# Nanobody replacements against a cyanovirin-N domain protein

The target was a cyanovirin-N domain protein from Nostocales: MKLPFRGFALLTIASSLLTINFGISLPAQAAISCEPGTVIYHPNNSLATCLLAQDMNVQVSSPVAGTSNFPCKAKSYILFDEKGQFTSCELSEKIQIRNGNLVETCPAEYRVKLAVSDKGVVSITCTPS

The starting nanobody, numbered sequentially along its chain, was: QLQLVESGGGLVQPGGSLRLSCAASGFVYGNYLDAWVRQPHGKGLEYIATIYKDGSKIWYSDSVKGRFTISRDNAKNTLYLQMNSLKPEDTAMYYCARLVLDDDGEASEYKGQGTQVTVSS

Modelled complex:
Amino acid sequence: MKLPFRGFALLTIASSLLTINFGISLPAQAAISCEPGTVIYHPNNSLATCLLAQDMNVQVSSPVAGTSNFPCKAKSYILFDEKGQFTSCELSEKIQIRNGNLVETCPAEYRVKLAVSDKGVVSITCTPS
Amino acid sequence: QLQLVESGGGLVQPGGSLRLSCAASGFVYGNYLDAWVRQPHGKGLEYIATIYKDGSKIWYSDSVKGRFTISRDNAKNTLYLQMNSLKPEDTAMYYCARLVLDDDGEASEYKGQGTQVTVSS
Repeated sequence: MKLPFRGFALLTIASSLLTINFGISLPAQAAISCEPGTVIYHPNNSLATCLLAQDMNVQVSSPVAGTSNFPCKAKSYILFDEKGQFTSCELSEKIQIRNGNLVETCPAEYRVKLAVSDKGVVSITCTPS
Repeated sequence: QLQLVESGGGLVQPGGSLRLSCAASGFVYGNYLDAWVRQPHGKGLEYIATIYKDGSKIWYSDSVKGRFTISRDNAKNTLYLQMNSLKPEDTAMYYCARLVLDDDGEASEYKGQGTQVTVSS
């Protein structure tokens, strides 16, 4: 990355503020897109749940279990804990889940629910919606 | 223990109207919103309307916007869906649901057993 000299653009960055990079905004598709009027917040004002406006792939990483991908279905509720961590959605496509030594298929339109420990251990439940 | 019971379904001609009711008994602590959800035979669930417990926010899916109206009567603990200009594609089992954020910070959904709506000539 090559910045022009700091004096002008830079502090500005903080700033101006604005080298708001044209085209470097968070893509709407990378953020959670909720249907209006469907949002519930936790008491700390973090998102607890909403109805997804579009399909969304959620990545969950832990030091113990590595990275897992959850394809969440539009028009179904997605859930988060008070720390902002993903806990549940209805799937838009099937996935394989690993609980310990077991690998099972969770079908599309089933609901996954995660429990993540302080040490990053992930427990996944798969149930019909 | 919260229970939700739907009523008011039936057979109606295209262009007709029905009003569904959902009686809630029991209670939950915390915030919640209520929803109407439908399931056409052999298809998945479709959330079609939602309303916050205080009535402050309402949402409709594009499939029903302008034809259906969700409302609630908190004195009767009852949720309603007024369905106007019904079409054959509105034929489905209709459920009411309550999405609750409980005291443990966990969101849970309660759903009734449903009421059948059939729109046919």

All structures and outcomes were computed rather than measured, with each effect judged by comparing predicted interfaces.

## 1. L33I and K57Y

With L33I and K57Y, the modelled interface deteriorated relative to the starting design, which remained the parent. Binder L33 had rested against target T38 and I40, and binder K57 against target G37. The mutant could not be placed reliably, so its contacts offered no explanation.

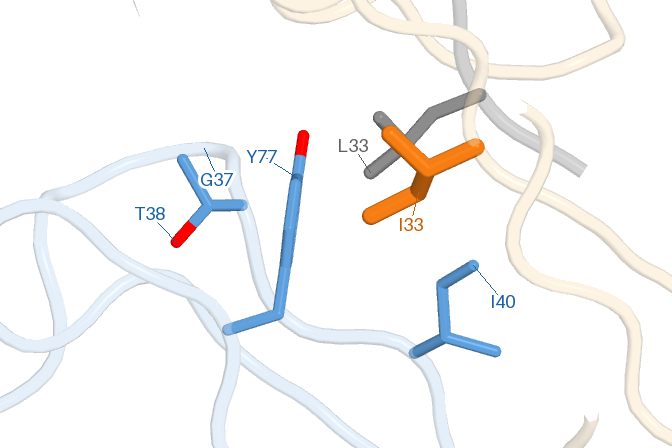
L33I near target G37, T38, I40 and Y77, with the old side chain gray, the new one orange and target residues blue. These views use one predicted model apiece and draw its polar contacts as dashes; a bond that most other predictions lack is treated as absent in the text.

## 2. W59S and L99N

W59S with L99N was expected to hurt badly, and no dependable pose emerged. Binder W59 had hydrogen-bonded to target E35 and covered P36, T38 and L51, while binder L99 had met target T49 and Y77. Smaller polar side chains probably could not replace that nonpolar surface.

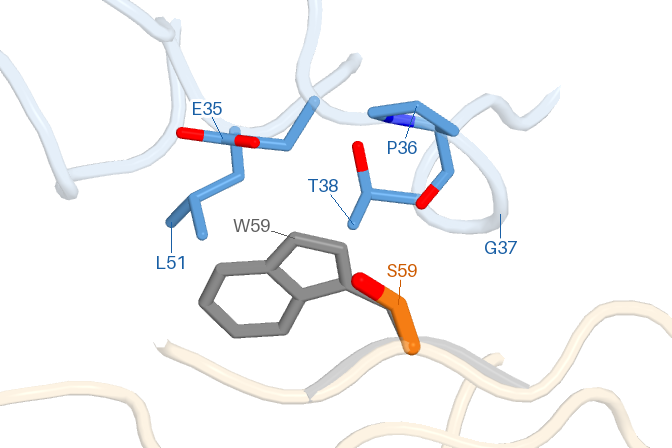
W59S overlaid on the parent's pose, with target E35, P36, T38 and L51.

## 3. W59K and E106D

The modelled interface deteriorated sharply under W59K and E106D, and the docking was uncertain. Lysine could in principle pair with target E35, but it lacks tryptophan's broad, flat ring. Shortening binder E106 may also have strained its salt bridge to target K113.

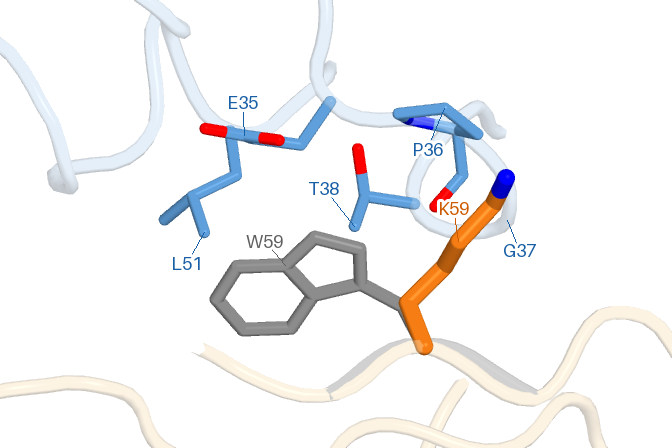
W59K overlaid on the parent's pose, beside target E35, T38 and L51.

## 4. W59S and L101W

Combining W59S with L101W was expected to hurt severely. The mutant had no trustworthy pose. Besides losing the ring at binder position 59, it may have crowded target I40, H42 and A48, where the leucine had fitted.

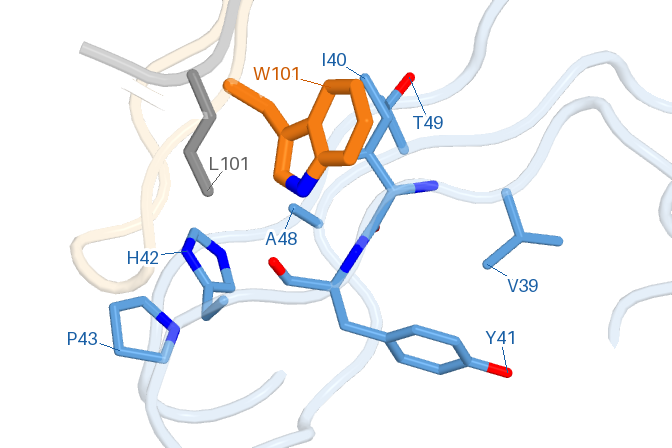
L101W overlaid on the parent's pose, near target I40, H42 and A48.

## 5. W59I and L99M

W59I and L99M made the modelled interface deteriorate, and its geometry was unresolved. Both replacements were hydrophobic, suggesting that greasiness alone could not reproduce the parent's fit around target L51 and Y77. Isoleucine's side chain also cannot hydrogen-bond to target E35.

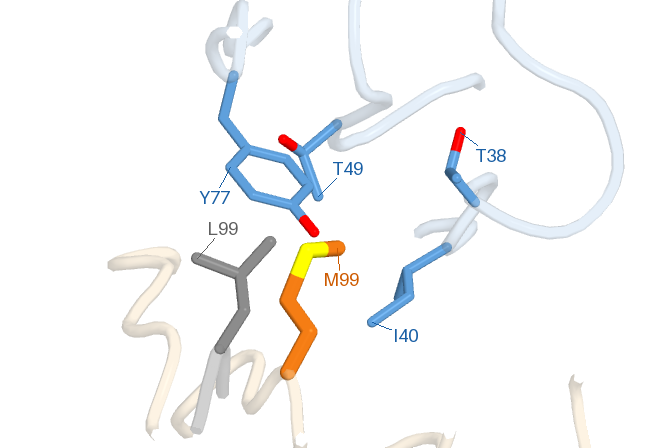
L99M with target T38, I40, T49 and Y77.

## 6. T50L and L101H

The pair T50L and L101H was expected to hurt. Binder L50 settled against target T38 and Y77, which threonine had only grazed. However, binder H101 touched target P43 instead of I40, H42 and A48. Giving up that patch with a more polar side chain plausibly outweighed the added packing.

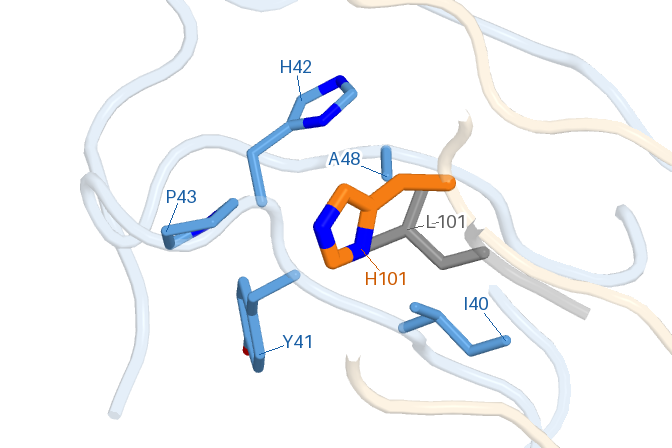
L101H among target I40, H42, P43 and A48.

## 7. W59Y and A107I

Under W59Y and A107I, the modelled interface deteriorated and the pose shifted. Binder Y59 lay against target P36 and G37, without the hydrogen bond to E35. Binder I107 kept alanine's contact with target L79 and added Y77, but binder Y47 lost target Y77 and binder L101 lost target H42. Either replacement could have caused the shift.

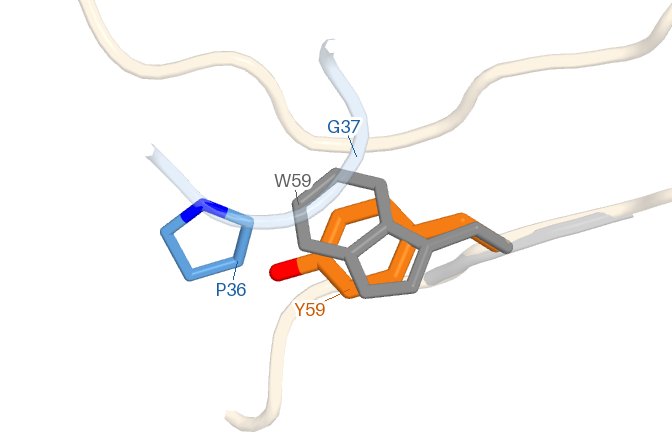
W59Y near target P36 and G37, with the parent overlaid on the new pose.

## 8. W59L and E106Y

W59L plus E106Y was expected to hurt greatly. No reliable complex was predicted, but leucine could not supply the hydrogen bond to target E35, nor tyrosine the salt bridge to target K113. Every mutant lacking binder W59 had fallen behind, which implicated the tryptophan, although it was never replaced alone.

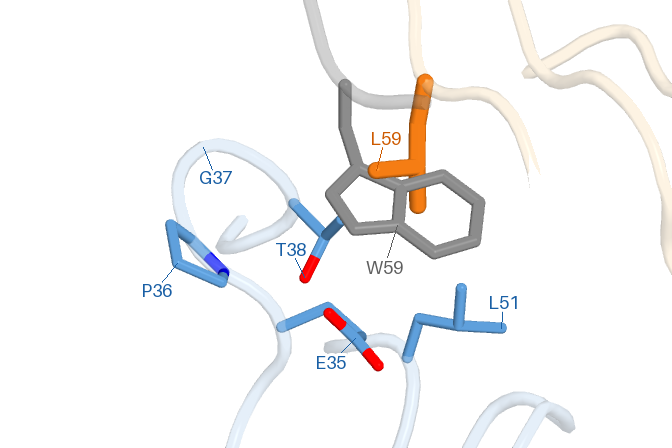
W59L with target E35, P36, T38 and L51.

## 9. T50M and S108G

With T50M and S108G, the modelled interface improved greatly, and this mutant became the parent. Binder T50 had only skimmed target G37, T38 and Y77, whereas M50 packed against target T38 and L51. Methionine's long, flexible side chain probably filled space that threonine left open.

Binder G108 brushed target L79, where serine had made no lasting contact, and binder E109 gained a hydrogen bond to target Y77. Glycine may have let the backbone adjust, so the credit could not be assigned to either replacement alone.

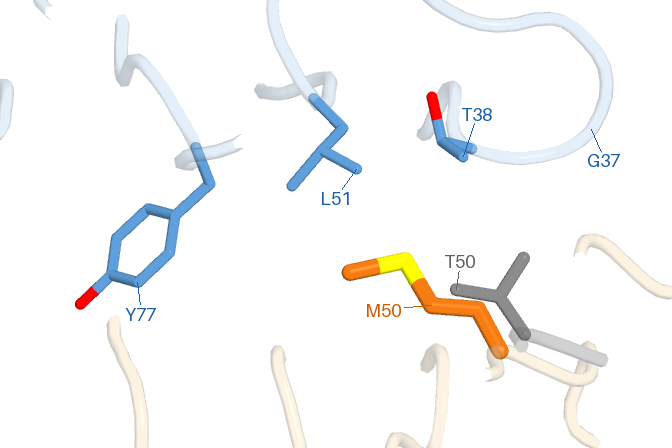
T50M among target G37, T38, L51 and Y77.

## 10. L101V and E106D

L101V and E106D were expected to help, and both were carried into the new parent. Binder L101 had by now been touching only target I40 and H42, while V101 also reached A48. Binder N31 gained contact with target I40, and binder L99 regained target T49, suggesting that the compact valine let its neighbours sit closer.

Binder D106 made no persistent contact, but E106 had retained only a faint one with target K113. The hydrogen bond from binder E109 to target Y77 disappeared, so it seemed dispensable.

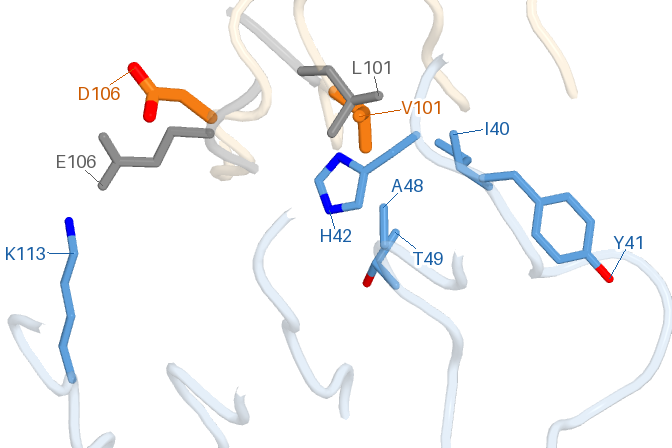
L101V and E106D with target I40, H42, A48 and K113.

## 11. G105Y and G108I

The modelled interface deteriorated steeply with G105Y and G108I. Binder G105 had lightly touched target H42 and E82, while Y105 made a backbone hydrogen bond to H42 and leaned on target P43 and E82. However, binder I108 lost glycine's touch on target L79, binder N31 left target I40, and binder V101 left target A48. Replacing the glycines may have distorted the loop, costing more than the new contacts supplied.

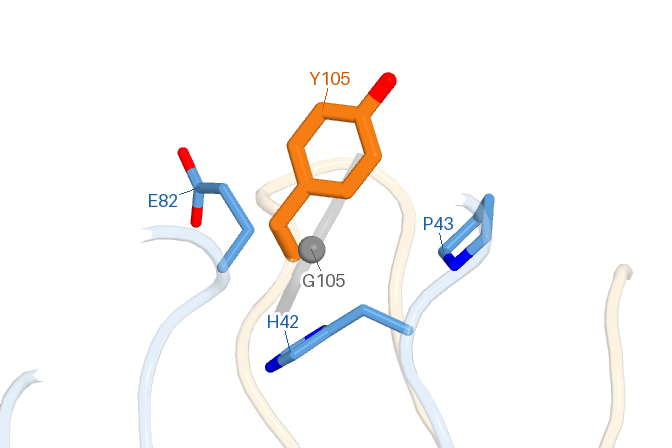
G105Y beside target H42, P43 and E82.

## 12. N31M and V101L

N31M with the reversion V101L was expected to hurt. Binder M31 still met target I40, and binder L101 still met target I40, H42 and A48, so those contacts explained little. Binder L99 did lose target T49, perhaps because the longer side chain at 101 displaced it.

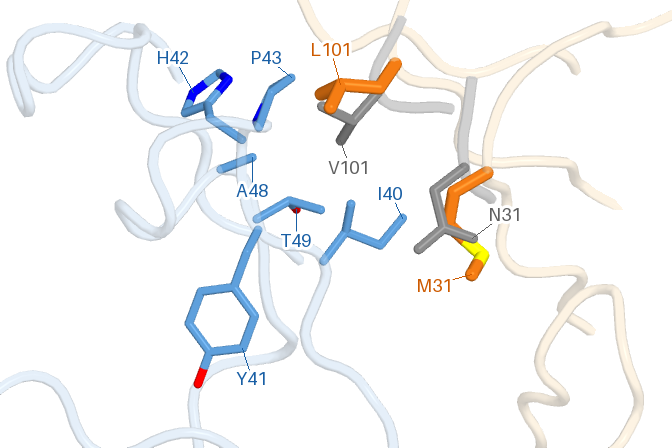
V101L and N31M with target I40, H42, A48 and T49.

## 13. V101L and D103P

When V101L came with D103P, the modelled interface deteriorated. Leucine kept valine's partners, but binder N31 lost target I40, and binder P103 lacked aspartate's glancing contacts with target P43 and E82. Proline may have constrained the loop, though this second setback with leucine also fitted a preference for valine.

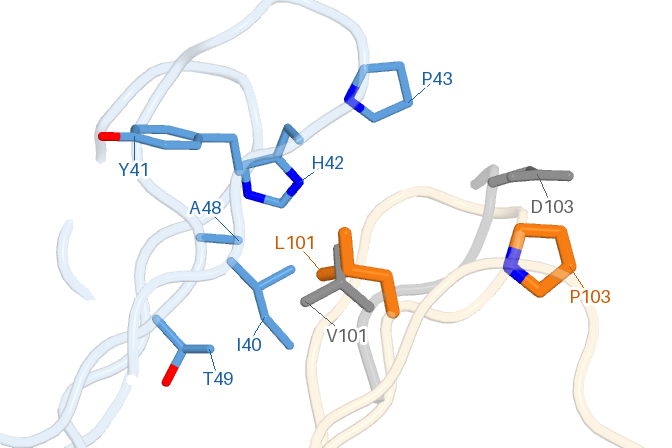
V101L and D103P with target I40, H42, P43 and A48.

## 14. N31A and G108F

Together, N31A and G108F were expected to hurt. Binder A31 scarcely reached target I40, where asparagine had packed, and binder F108 found no stable partner in place of target L79. The hydrogen bond from binder E109 to target Y77 returned but evidently did not compensate.

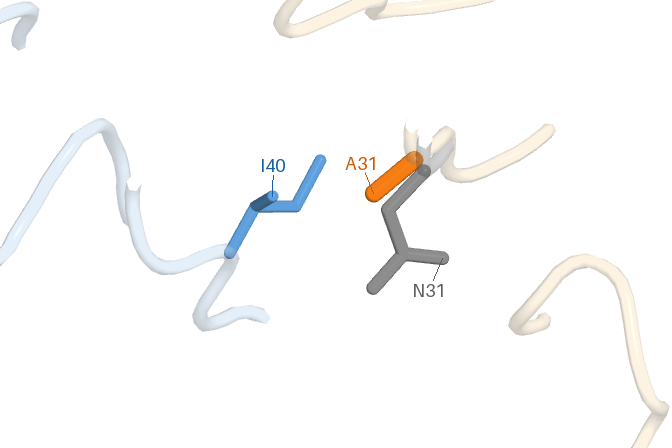
N31A beside target I40.

## 15. M50T and E109L

M50T and E109L caused the modelled interface to deteriorate dramatically. Binder T50 only grazed target G37 and T38, giving up methionine's packing on T38 and L51. Binder L109 lost glutamate's contact with target Y77. This supported the importance of methionine without isolating it.

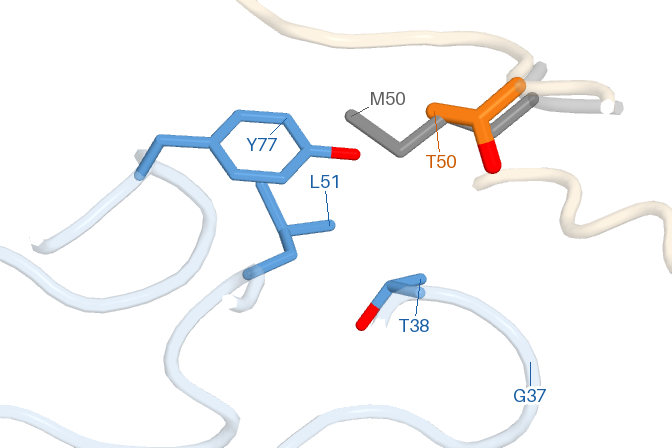
M50T among target G37, T38, L51 and Y77.

## What the predictions favored

The best design was mutant 10, carrying T50M, L101V, E106D and S108G, with a confidently modelled interface that was greatly improved over the start.

Its sequence was: QLQLVESGGGLVQPGGSLRLSCAASGFVYGNYLDAWVRQPHGKGLEYIAMIYKDGSKIWYSDSVKGRFTISRDNAKNTLYLQMNSLKPEDTAMYYCARLVVDDDGDAGEYKGQGTQVTVSS

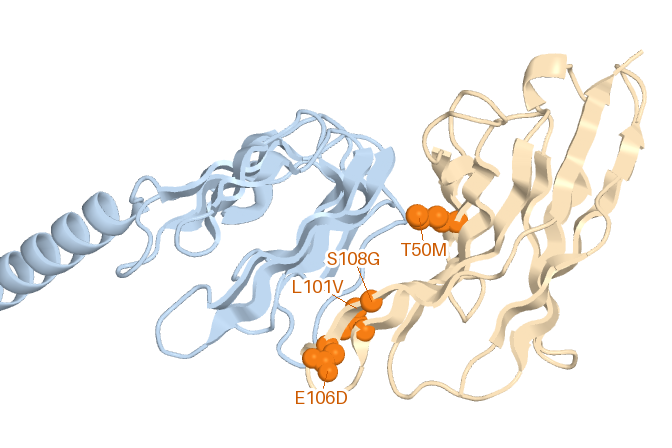
The final complex, with the target pale blue, the binder pale orange and side chains differing from the start as orange spheres.

The predictions favored close, largely nonpolar packing around target T38, I40, L51 and Y77. At binder position 59 they favored tryptophan, which combined a broad ring with a hydrogen bond to target E35. At 50 they favored methionine, long enough to reach target L51, and at 101 a compact valine against target I40, H42 and A48.

Supporting contacts came from binder N31 and L33 on target I40, binder Y47, L99 and E109 on target Y77, and a hydrogen bond from binder Y52 to the backbone of target V39.

Because replacements always came in pairs, these preferences remained inferences. On the binder, the predictions argued against replacing W59, returning M50 to threonine, enlarging V101, or putting bulky side chains in place of G105 and G108. Added contacts were not expected to help when they came at the cost of the packing around target I40 and H42.